Biochemist: What is the target, and where is the site?

Structural biologist: It is the sulfur carrier protein ThiS from Eubacteriales. The site spans strands, loops and a short helix. All structures and binding effects here are computed estimates that only experiments could confirm.

Biochemist: The target sequence is: MFVNGVLHTLEEPVSLKSFLEREGYNLTKIATEMDGQIVSKSLYENTIIYDSTQLEVVSFVGGG

The starting antibody Fv is: VH: EVQLVQSGAEVKKPGESLKISCRGSGYTDDDNIIGWVRQMPGKGLEWMGIILVNLEGGRYSPSFQGQVTISADKSINTAYLQWSSLKASDTAMYYCARPPQNSWDPEYRKVYWGQGTLVTVSS VL: DIQMTQSPSSLSASVGDRVTITCRASQSIYKYLNWYQQKPGKTPKLLIYAADNLESGVPSRFSGSGSGTDFTLTISSLQPEDFATYYCQQTKSFVSISFGQGTKVEIK

This is the structural model for those sequences.
């Protein structure tokens, strides 16, 4: 799978929520696009990712 | 229902400051993403940047980086577009838009546009 | 950034004509492309999403096709209310969206 264009091996399917937490993301400070679609945070637990998945994870900090 | 309501039309002179607003309603998710689009008179649509209103943090198109400020006030679910010193070339229609999201609520999978804010900058 | 090039910039056509507008991306955007219609003084209206899906309430004379870098909007039989400017929009990344320059459809 790819995360922000970087190859990442995924040994087994997992939920998007579990993957992001395992990778150390603060879920309250990110937005995620999976295979070209923004995924609402309410779907993170029920969205399964595979080794074929392409993720874009964008971190945001306060202010603009 | 999802709505984006923009502030009213503005008539300004070069060198003046301006802040226009886009208030969202009818949605409650944490991915409160609002984008800004410029349309100069007789010209096409130009993407300016985005903001996550709940984080009050944004990203700019390279063409607009340093040209405007995109900000938000999450307490009133409002995004802003701001100039410190207007130029005549800033005369345009400005739209806010909510991009589609993969969500439990199918209404969030649609694109929503504000009604537009006409900014006229002339001496 | 992904550059979107529309063709033609403008066209003249008669009611009943078949109209074809093309959009080319500078890199593959898969099927992440929308088509919008905009009439003077109005907000853009979504016609087609994900290259070939008709938005709810849009007449069936509108259709989209393509994937990768080359995309087409077709109006099978032009109606008087279809006189407008049409834009493609790539949506591959929500932090880097871009539009084509637009195609103005005029009555001949």
């Amino acid at each position: 799978m790819f995360v922000n264009g970087v190859l990442h091996t995924l040994e087994e399917p997992v939920s998007l929520k579990s993957f992001l937490e395992r990778e150390g993301y603060n879920l309250t400070k990110i937005a995620t696009e999976m295979d070209g679609q923004i995924v609402s945070k309410s779907l993170y637990e029920n969205t399964i990712i595979y080794d074929s998945t392409q993720l874009e994870v964008v971190s945001f900090v306060g202010g603009g | 229902e999802v709505q984006l309501v923009q502030s009213g039309a503005e008539v300004k002179k070069p060198g003046e400051s301006l802040k226009i607003s886009c208030r969202g309603s009818g949605y409650t998710d944490d991915d409160n993403i609002i984008g800004w689009v410029r349309q100069m008179p007789g010209k096409g649509l130009e993407w300016m940047g985005i903001i996550l209103v709940n984080l009050e943090g944004g990203r700019y198109s390279p063409s607009f980086q340093g040209q405007v400020t995109i900000s938000a006030d999450k307490s009133i679910n409002t995004a802003y577009l701001q100039w410190s010193s207007l130029k005549a070339s800033d005369t345009a229609m400005y739209y806010c838009a909510r991009p589609p999201q993969n969500s439990w609520d199918p209404e969030y999978r649609k694109v929503y546009w504000g009604q537009g804010t006409l900014v006229t900058v002339s001496s | 950034d992904i550059q979107m090039t529309q063709s033609p910039s403008s066209l003249s056509a008669s009611v009943g004509d078949r109209v074809t507008i093309t959009c080319r991306a500078s890199q593959s955007i898969y099927k992440y492309l929308n088509w919008y219609q905009q009439k003077p003084g109005k907000t853009p209206k979504l016609l087609i999403y994900a290259a070939d899906n008709l938005e709810s309430g849009v007449p069936s004379r509108f259709s989209g096709s393509g994937s990768g870098t080359d995309f087409t909007l077709t109006i099978s039989s032009l109606q008087p209310e279809d006189f407008a400017t049409y834009y493609c929009q790539q949506t591959k990344s929500f932090v880097s969206i871009s539009f084509g320059q637009g195609t103005k459809v005029e009555i001949k």

Numbering is sequential along each chain, and residues without VH or VL belong to the target. What do VH Leu55→Met and VH Gly57→Tyr together do to the interaction?

Structural biologist: VH Leu55 rests against Lys29 and Phe60, while VH Gly57 grazes Phe60 and Val61. The pair is predicted to loosen the interaction greatly, leaving no reliable pose. Tyrosine may crowd the loop, but either swap could be responsible.

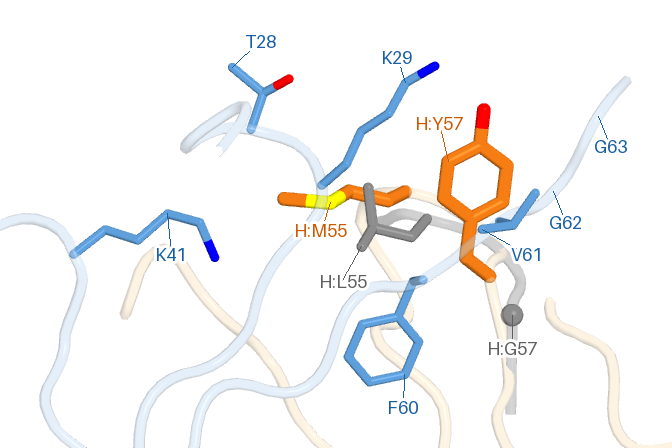
VH Leu55→Met and VH Gly57→Tyr near Lys29, Phe60 and Val61, with old side chains gray, new ones orange and target residues blue. Here and below, any dashes link polar atoms that lie close in one sampled model; some don't hold up in repeat predictions, and the text doesn't count them.

Biochemist: Back on the starting design, does VL Phe94→Leu increase binding, decrease it or leave it unchanged?

Structural biologist: VL Phe94 touches Ala31, Glu33, Ile38 and Val58, and its backbone hydrogen-bonds to Glu33. Predicted binding increases, making this the best design so far. Leucine keeps everything except the Ala31 contact, while VH Asp31 gains packing on Lys41 and VH Leu55 on Gly62. A smaller hydrophobic side chain may let the surfaces settle together.

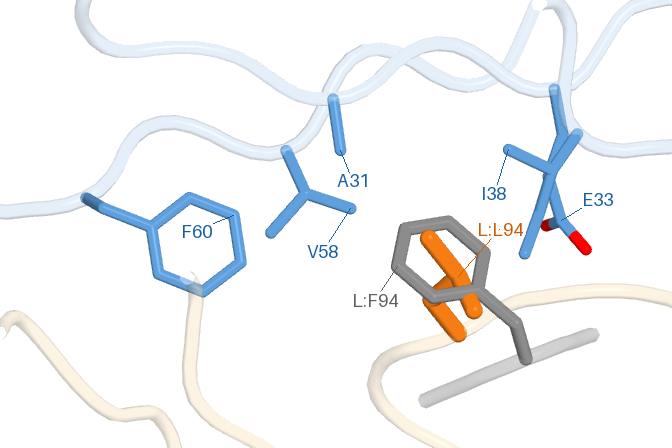
VL Phe94→Leu beside Ala31, Glu33, Ile38 and Val58.

Biochemist: What would VH Asn102→Ile with VL Tyr32→Trp mean for engagement?

Structural biologist: VH Asn102 makes backbone-to-backbone hydrogen bonds with Ile38 and Ser40 and touches Leu43. VL Tyr32 lies against Asp35 and Gly36, hydrogen-bonding to the Asp35 backbone. Engagement is probably far weaker, with no dependable pose. Branched isoleucine might disturb the backbone pairing, or tryptophan might be too bulky.

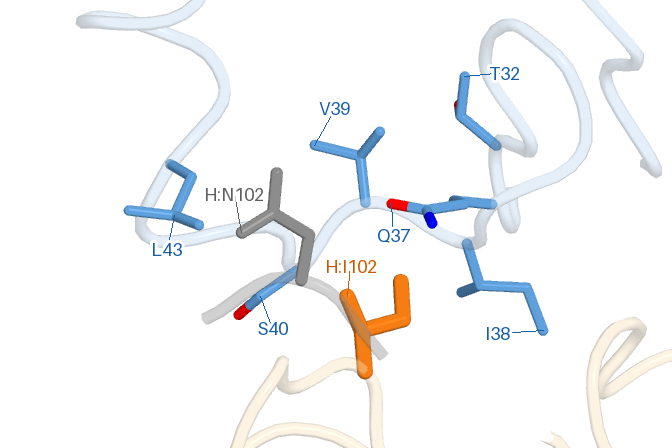
VH Asn102→Ile near Ile38, Ser40 and Leu43.

Biochemist: Should a candidate with VH Gly57→Ala and VH Gln101→Val bind worse than the best design so far?

Structural biologist: VH Gly57 only brushes Phe60 and Val61, and VH Gln101 sits on Ile38. No, it is predicted to bind better, so both swaps stay. Alanine packs on Phe60 and valine on Ile38 and Ser40, though VH Leu55 leaves Gly62. Compact nonpolar groups plausibly suit these hydrophobic neighbours, but neither swap can be credited separately.

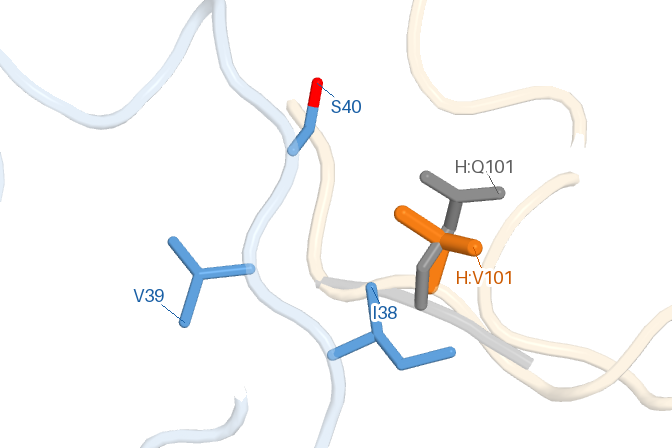
VH Gln101→Val beside Ile38 and Ser40.

Biochemist: Is VH Pro99→Gly beneficial, detrimental or neutral?

Structural biologist: VH Pro99, in CDR-H3, leans on Ile38. The prediction is strongly detrimental, and no convincing pose emerges. Glycine removes the ring and frees the backbone, which probably costs both packing and loop shape.

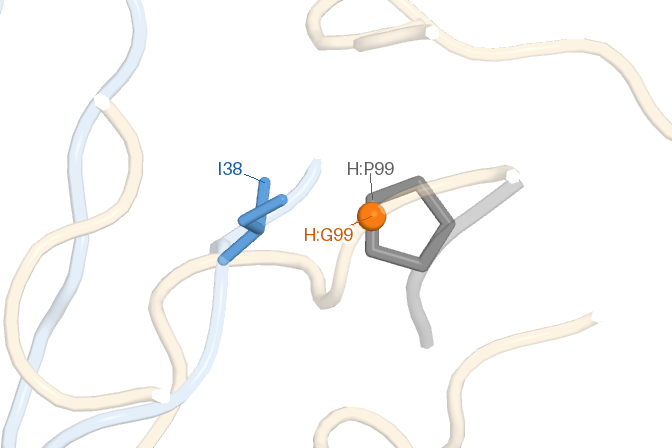
VH Pro99→Gly near Ile38, laid onto the earlier design's pose.

Biochemist: What does VH Gly58→Tyr do to the interaction?

Structural biologist: VH Gly58 hardly reaches Phe60. The modelled interaction loosens. Tyrosine packs on Val61 and pairs with its backbone, and VH Glu56 pairs with Gly63, but VH Leu55 loses Lys29. The added contacts may come at the price of a shifted CDR-H2.

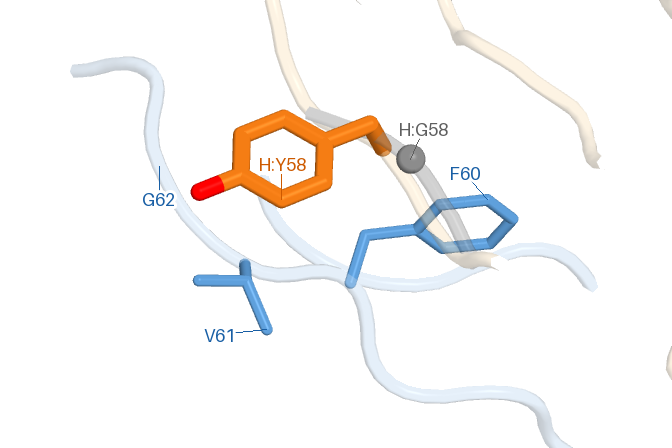
VH Gly58→Tyr beside Phe60, Val61 and Gly62.

Biochemist: How would you classify the effect of VL Leu94→Met?

Structural biologist: VL Leu94 contacts Glu33, Ile38 and Val58, with a backbone hydrogen bond to Glu33. Predicted binding is about unchanged, so leucine stays. Methionine trades Ile38 for Ala31 and Thr32, while VH Asp31 loses its Lys41 packing and VL Tyr32 its Asp35 bond. Gains and losses seem to cancel.

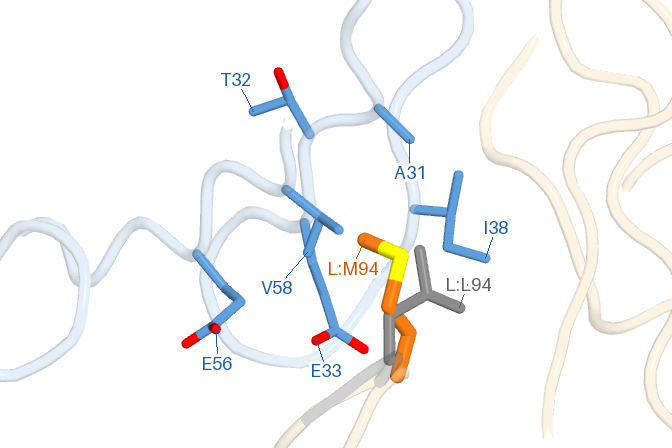
VL Leu94→Met among Ala31, Thr32, Glu33, Ile38 and Val58.

Biochemist: What consequence do you expect from VL Tyr30→Asp?

Structural biologist: VL Tyr30 packs on Gln54 and hydrogen-bonds to it. There is probably no real change in engagement, and tyrosine is retained. Aspartate scarcely reaches Gln54, and VL Tyr32 loses its Asp35 bond, so those contacts appear to matter little in this design.

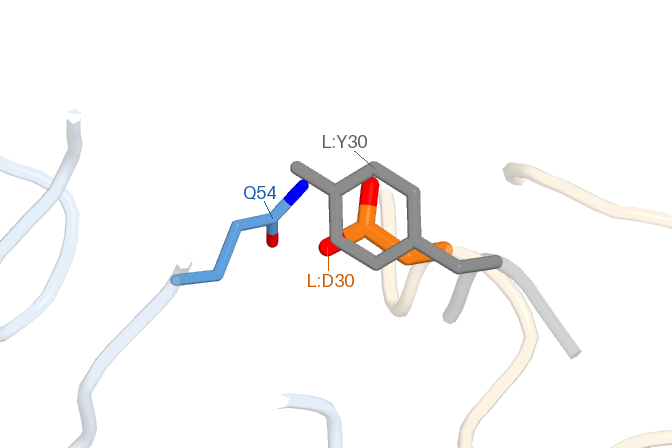
VL Tyr30→Asp near Gln54.

Biochemist: Should VH Trp104→Asp bind worse than the best design so far?

Structural biologist: VH Trp104 covers Leu43 and Asn46 and hydrogen-bonds to the Ser42 backbone. No, it should bind better by prediction, and it is carried forward. Aspartate only skims Leu43, but VL Tyr32 now packs on Glu33 and Met34 and bonds to the Glu33 backbone. Its Asp35 bond goes, as do the VL Tyr30 bond to Gln54 and the VH Arg59 contact with Val58. Removing the large ring may let the antibody reseat.

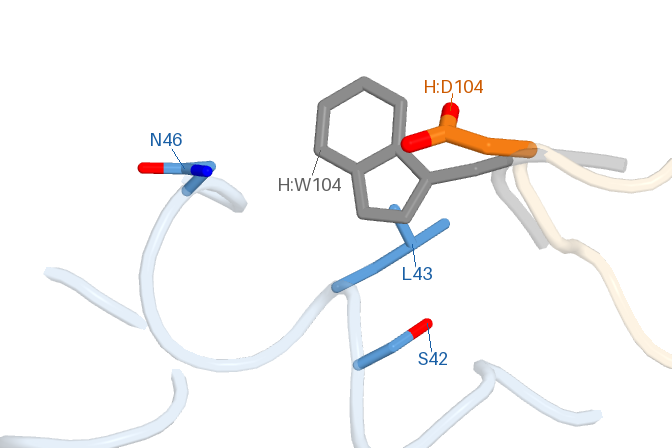
VH Trp104→Asp near Ser42, Leu43 and Asn46.

Biochemist: On that background, which label fits VL Leu94→Met?

Structural biologist: VL Leu94 still touches Glu33, Ile38 and Val58. This time the predicted effect is detrimental. Methionine adds Ala31 and a backbone bond to Glu33, but VL Tyr32 slips from Glu33 and Met34 toward Asp35. The swap may now cost more because it disrupts an arrangement the earlier design lacks.

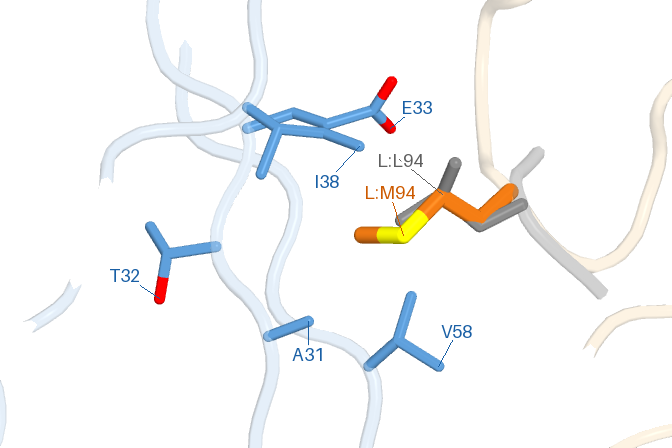
VL Leu94→Met beside Ala31, Glu33, Ile38 and Val58.

Biochemist: What do VL Tyr30→Leu and VL Leu94→Met together do to the interaction?

Structural biologist: VL Tyr30 rests on Gln54, and VL Leu94 on Glu33, Ile38 and Val58. They loosen the computed interaction. The new leucine keeps Gln54, and methionine exchanges Ile38 for Ala31 and Thr32. VL Tyr32 again leaves Glu33, and VH Leu55 loses Phe60. Methionine alone is already unfavorable, so the leucine's share is unclear.

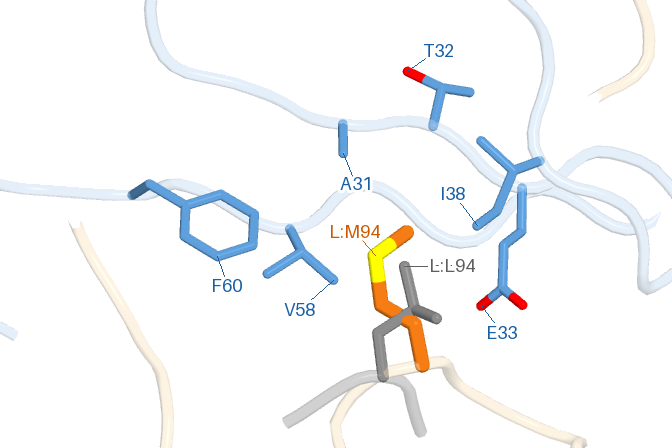
VL Leu94→Met near Ala31, Thr32, Glu33 and Val58.

Biochemist: With VH Arg59→Lys, is binding increased, decreased or unchanged?

Structural biologist: VH Arg59 lies against Phe60 and hydrogen-bonds to the Ser59 backbone. Predicted binding is decreased. Lysine keeps both contacts and adds Val58, yet VH Asn102 loses Gln37 and VL Tyr32 loses Glu33. The local contacts don't explain the drop, though those distant losses might.

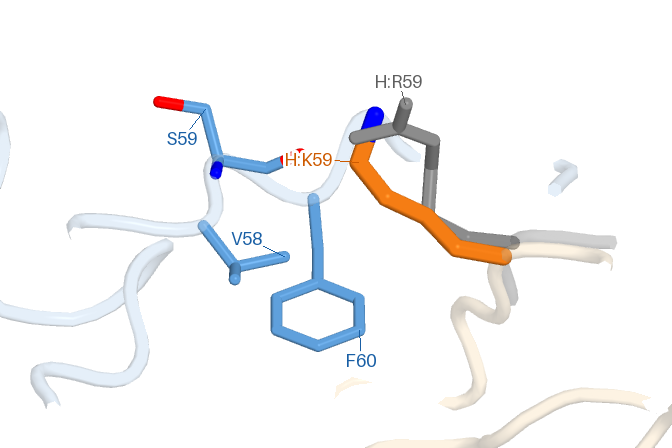
VH Arg59→Lys beside Val58, Ser59 and Phe60.

Biochemist: How would VH Pro100→Asp affect engagement?

Structural biologist: VH Pro100 has only a glancing contact with Ile38. Expect far weaker engagement, with no trustworthy pose. So slight a contact cannot account for that. More likely the proline shapes CDR-H3, or a charge is unwelcome there.

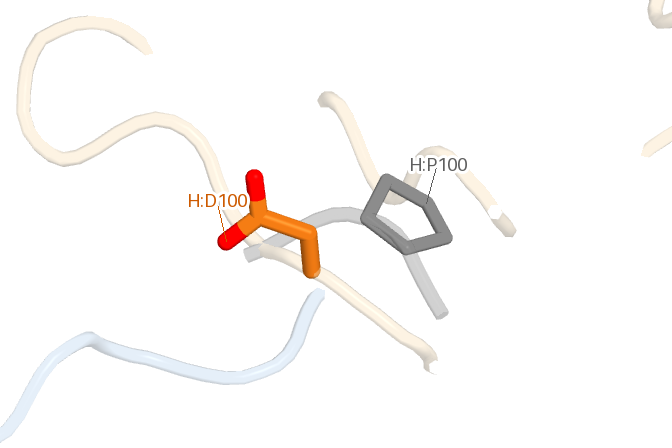
VH Pro100→Asp laid onto the earlier design's pose, with no target residue close enough to draw.

Biochemist: Should VL Tyr30→Val bind worse than the best design so far?

Structural biologist: VL Tyr30 sits against Gln54. Yes, predicted binding is worse. Valine makes no lasting contact, and VL Tyr32 moves off Glu33 and Met34. Since aspartate is tolerated earlier with little Gln54 contact, the cost may lie in unsettling the neighbouring tyrosine's newer position.

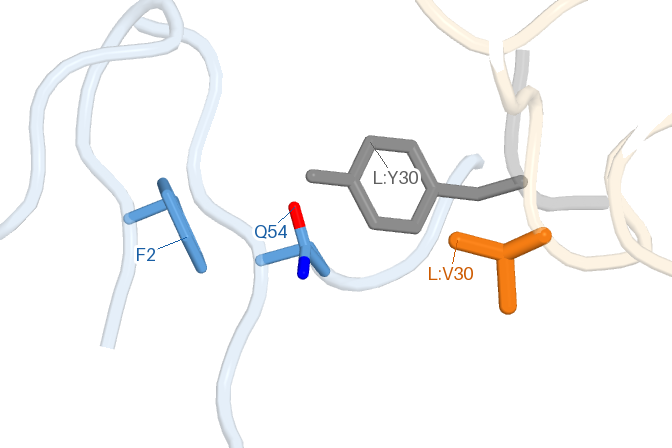
VL Tyr30→Val near Phe2 and Gln54.

Biochemist: What label would you give VH Asn102→Leu with VL Tyr30→Leu?

Structural biologist: VH Asn102 touches Gln37 and pairs with the Ile38 and Ser40 backbones, while VL Tyr30 contacts Gln54. Detrimental, in the prediction. VH Leu102 preserves the pairing but trades Gln37 for Val39, and VL Leu30 keeps Gln54. Despite extra packing elsewhere, VL Tyr32 again loses Glu33 and Met34. That may explain the decline, though neither swap is isolated.

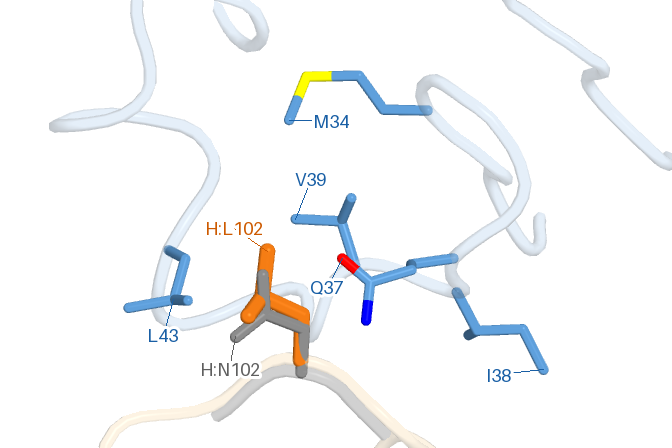
VH Asn102→Leu beside Gln37, Ile38 and Val39.

Biochemist: Which design is best overall?

Structural biologist: The one carrying VH Gly57→Ala, VH Gln101→Val, VH Trp104→Asp and VL Phe94→Leu. It is predicted to bind far better than the start, with moderate confidence in the interface.

Its sequence is: VH: EVQLVQSGAEVKKPGESLKISCRGSGYTDDDNIIGWVRQMPGKGLEWMGIILVNLEAGRYSPSFQGQVTISADKSINTAYLQWSSLKASDTAMYYCARPPVNSDDPEYRKVYWGQGTLVTVSS VL: DIQMTQSPSSLSASVGDRVTITCRASQSIYKYLNWYQQKPGKTPKLLIYAADNLESGVPSRFSGSGSGTDFTLTISSLQPEDFATYYCQQTKSLVSISFGQGTKVEIK

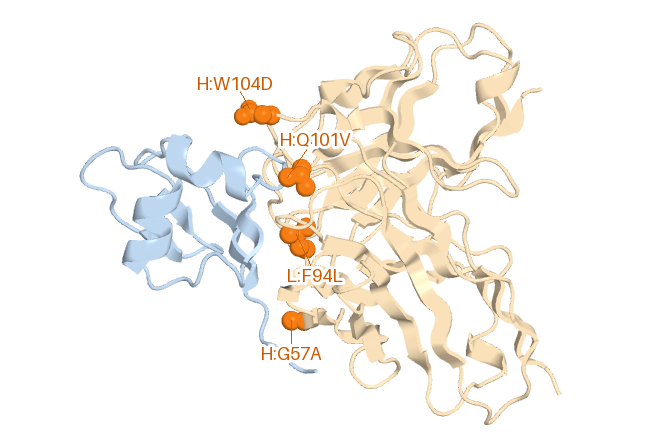
The final complex, with the target pale blue, the binder pale orange and side chains that differ from the start as orange spheres.

Biochemist: So what does this target want from a binder?

Structural biologist: The predictions favor compact hydrophobic groups around Ile38 and Val58, supplied by VH Pro99, VH Val101, VL Leu94 and VL Val95. Phe60 is covered by VH Ile50, VH Leu52, VH Leu55 and VH Arg59, where arginine fares better than lysine.

Polar contacts frame that packing. VH Asn102 pairs with the Ile38 and Ser40 backbones, VH Asp31 hydrogen-bonds to Ser40 and Lys41, and VL Lys92 forms a salt bridge with Glu56. VL Tyr32 is favored against Glu33 and Met34, with tyrosine kept at VL position 30 and aspartate rather than tryptophan at VH position 104.

The predictions argue against replacing either CDR-H3 proline, putting bulky rings at the CDR-H2 glycine positions, or accepting extra local contacts that pull VL Tyr32 away from Glu33.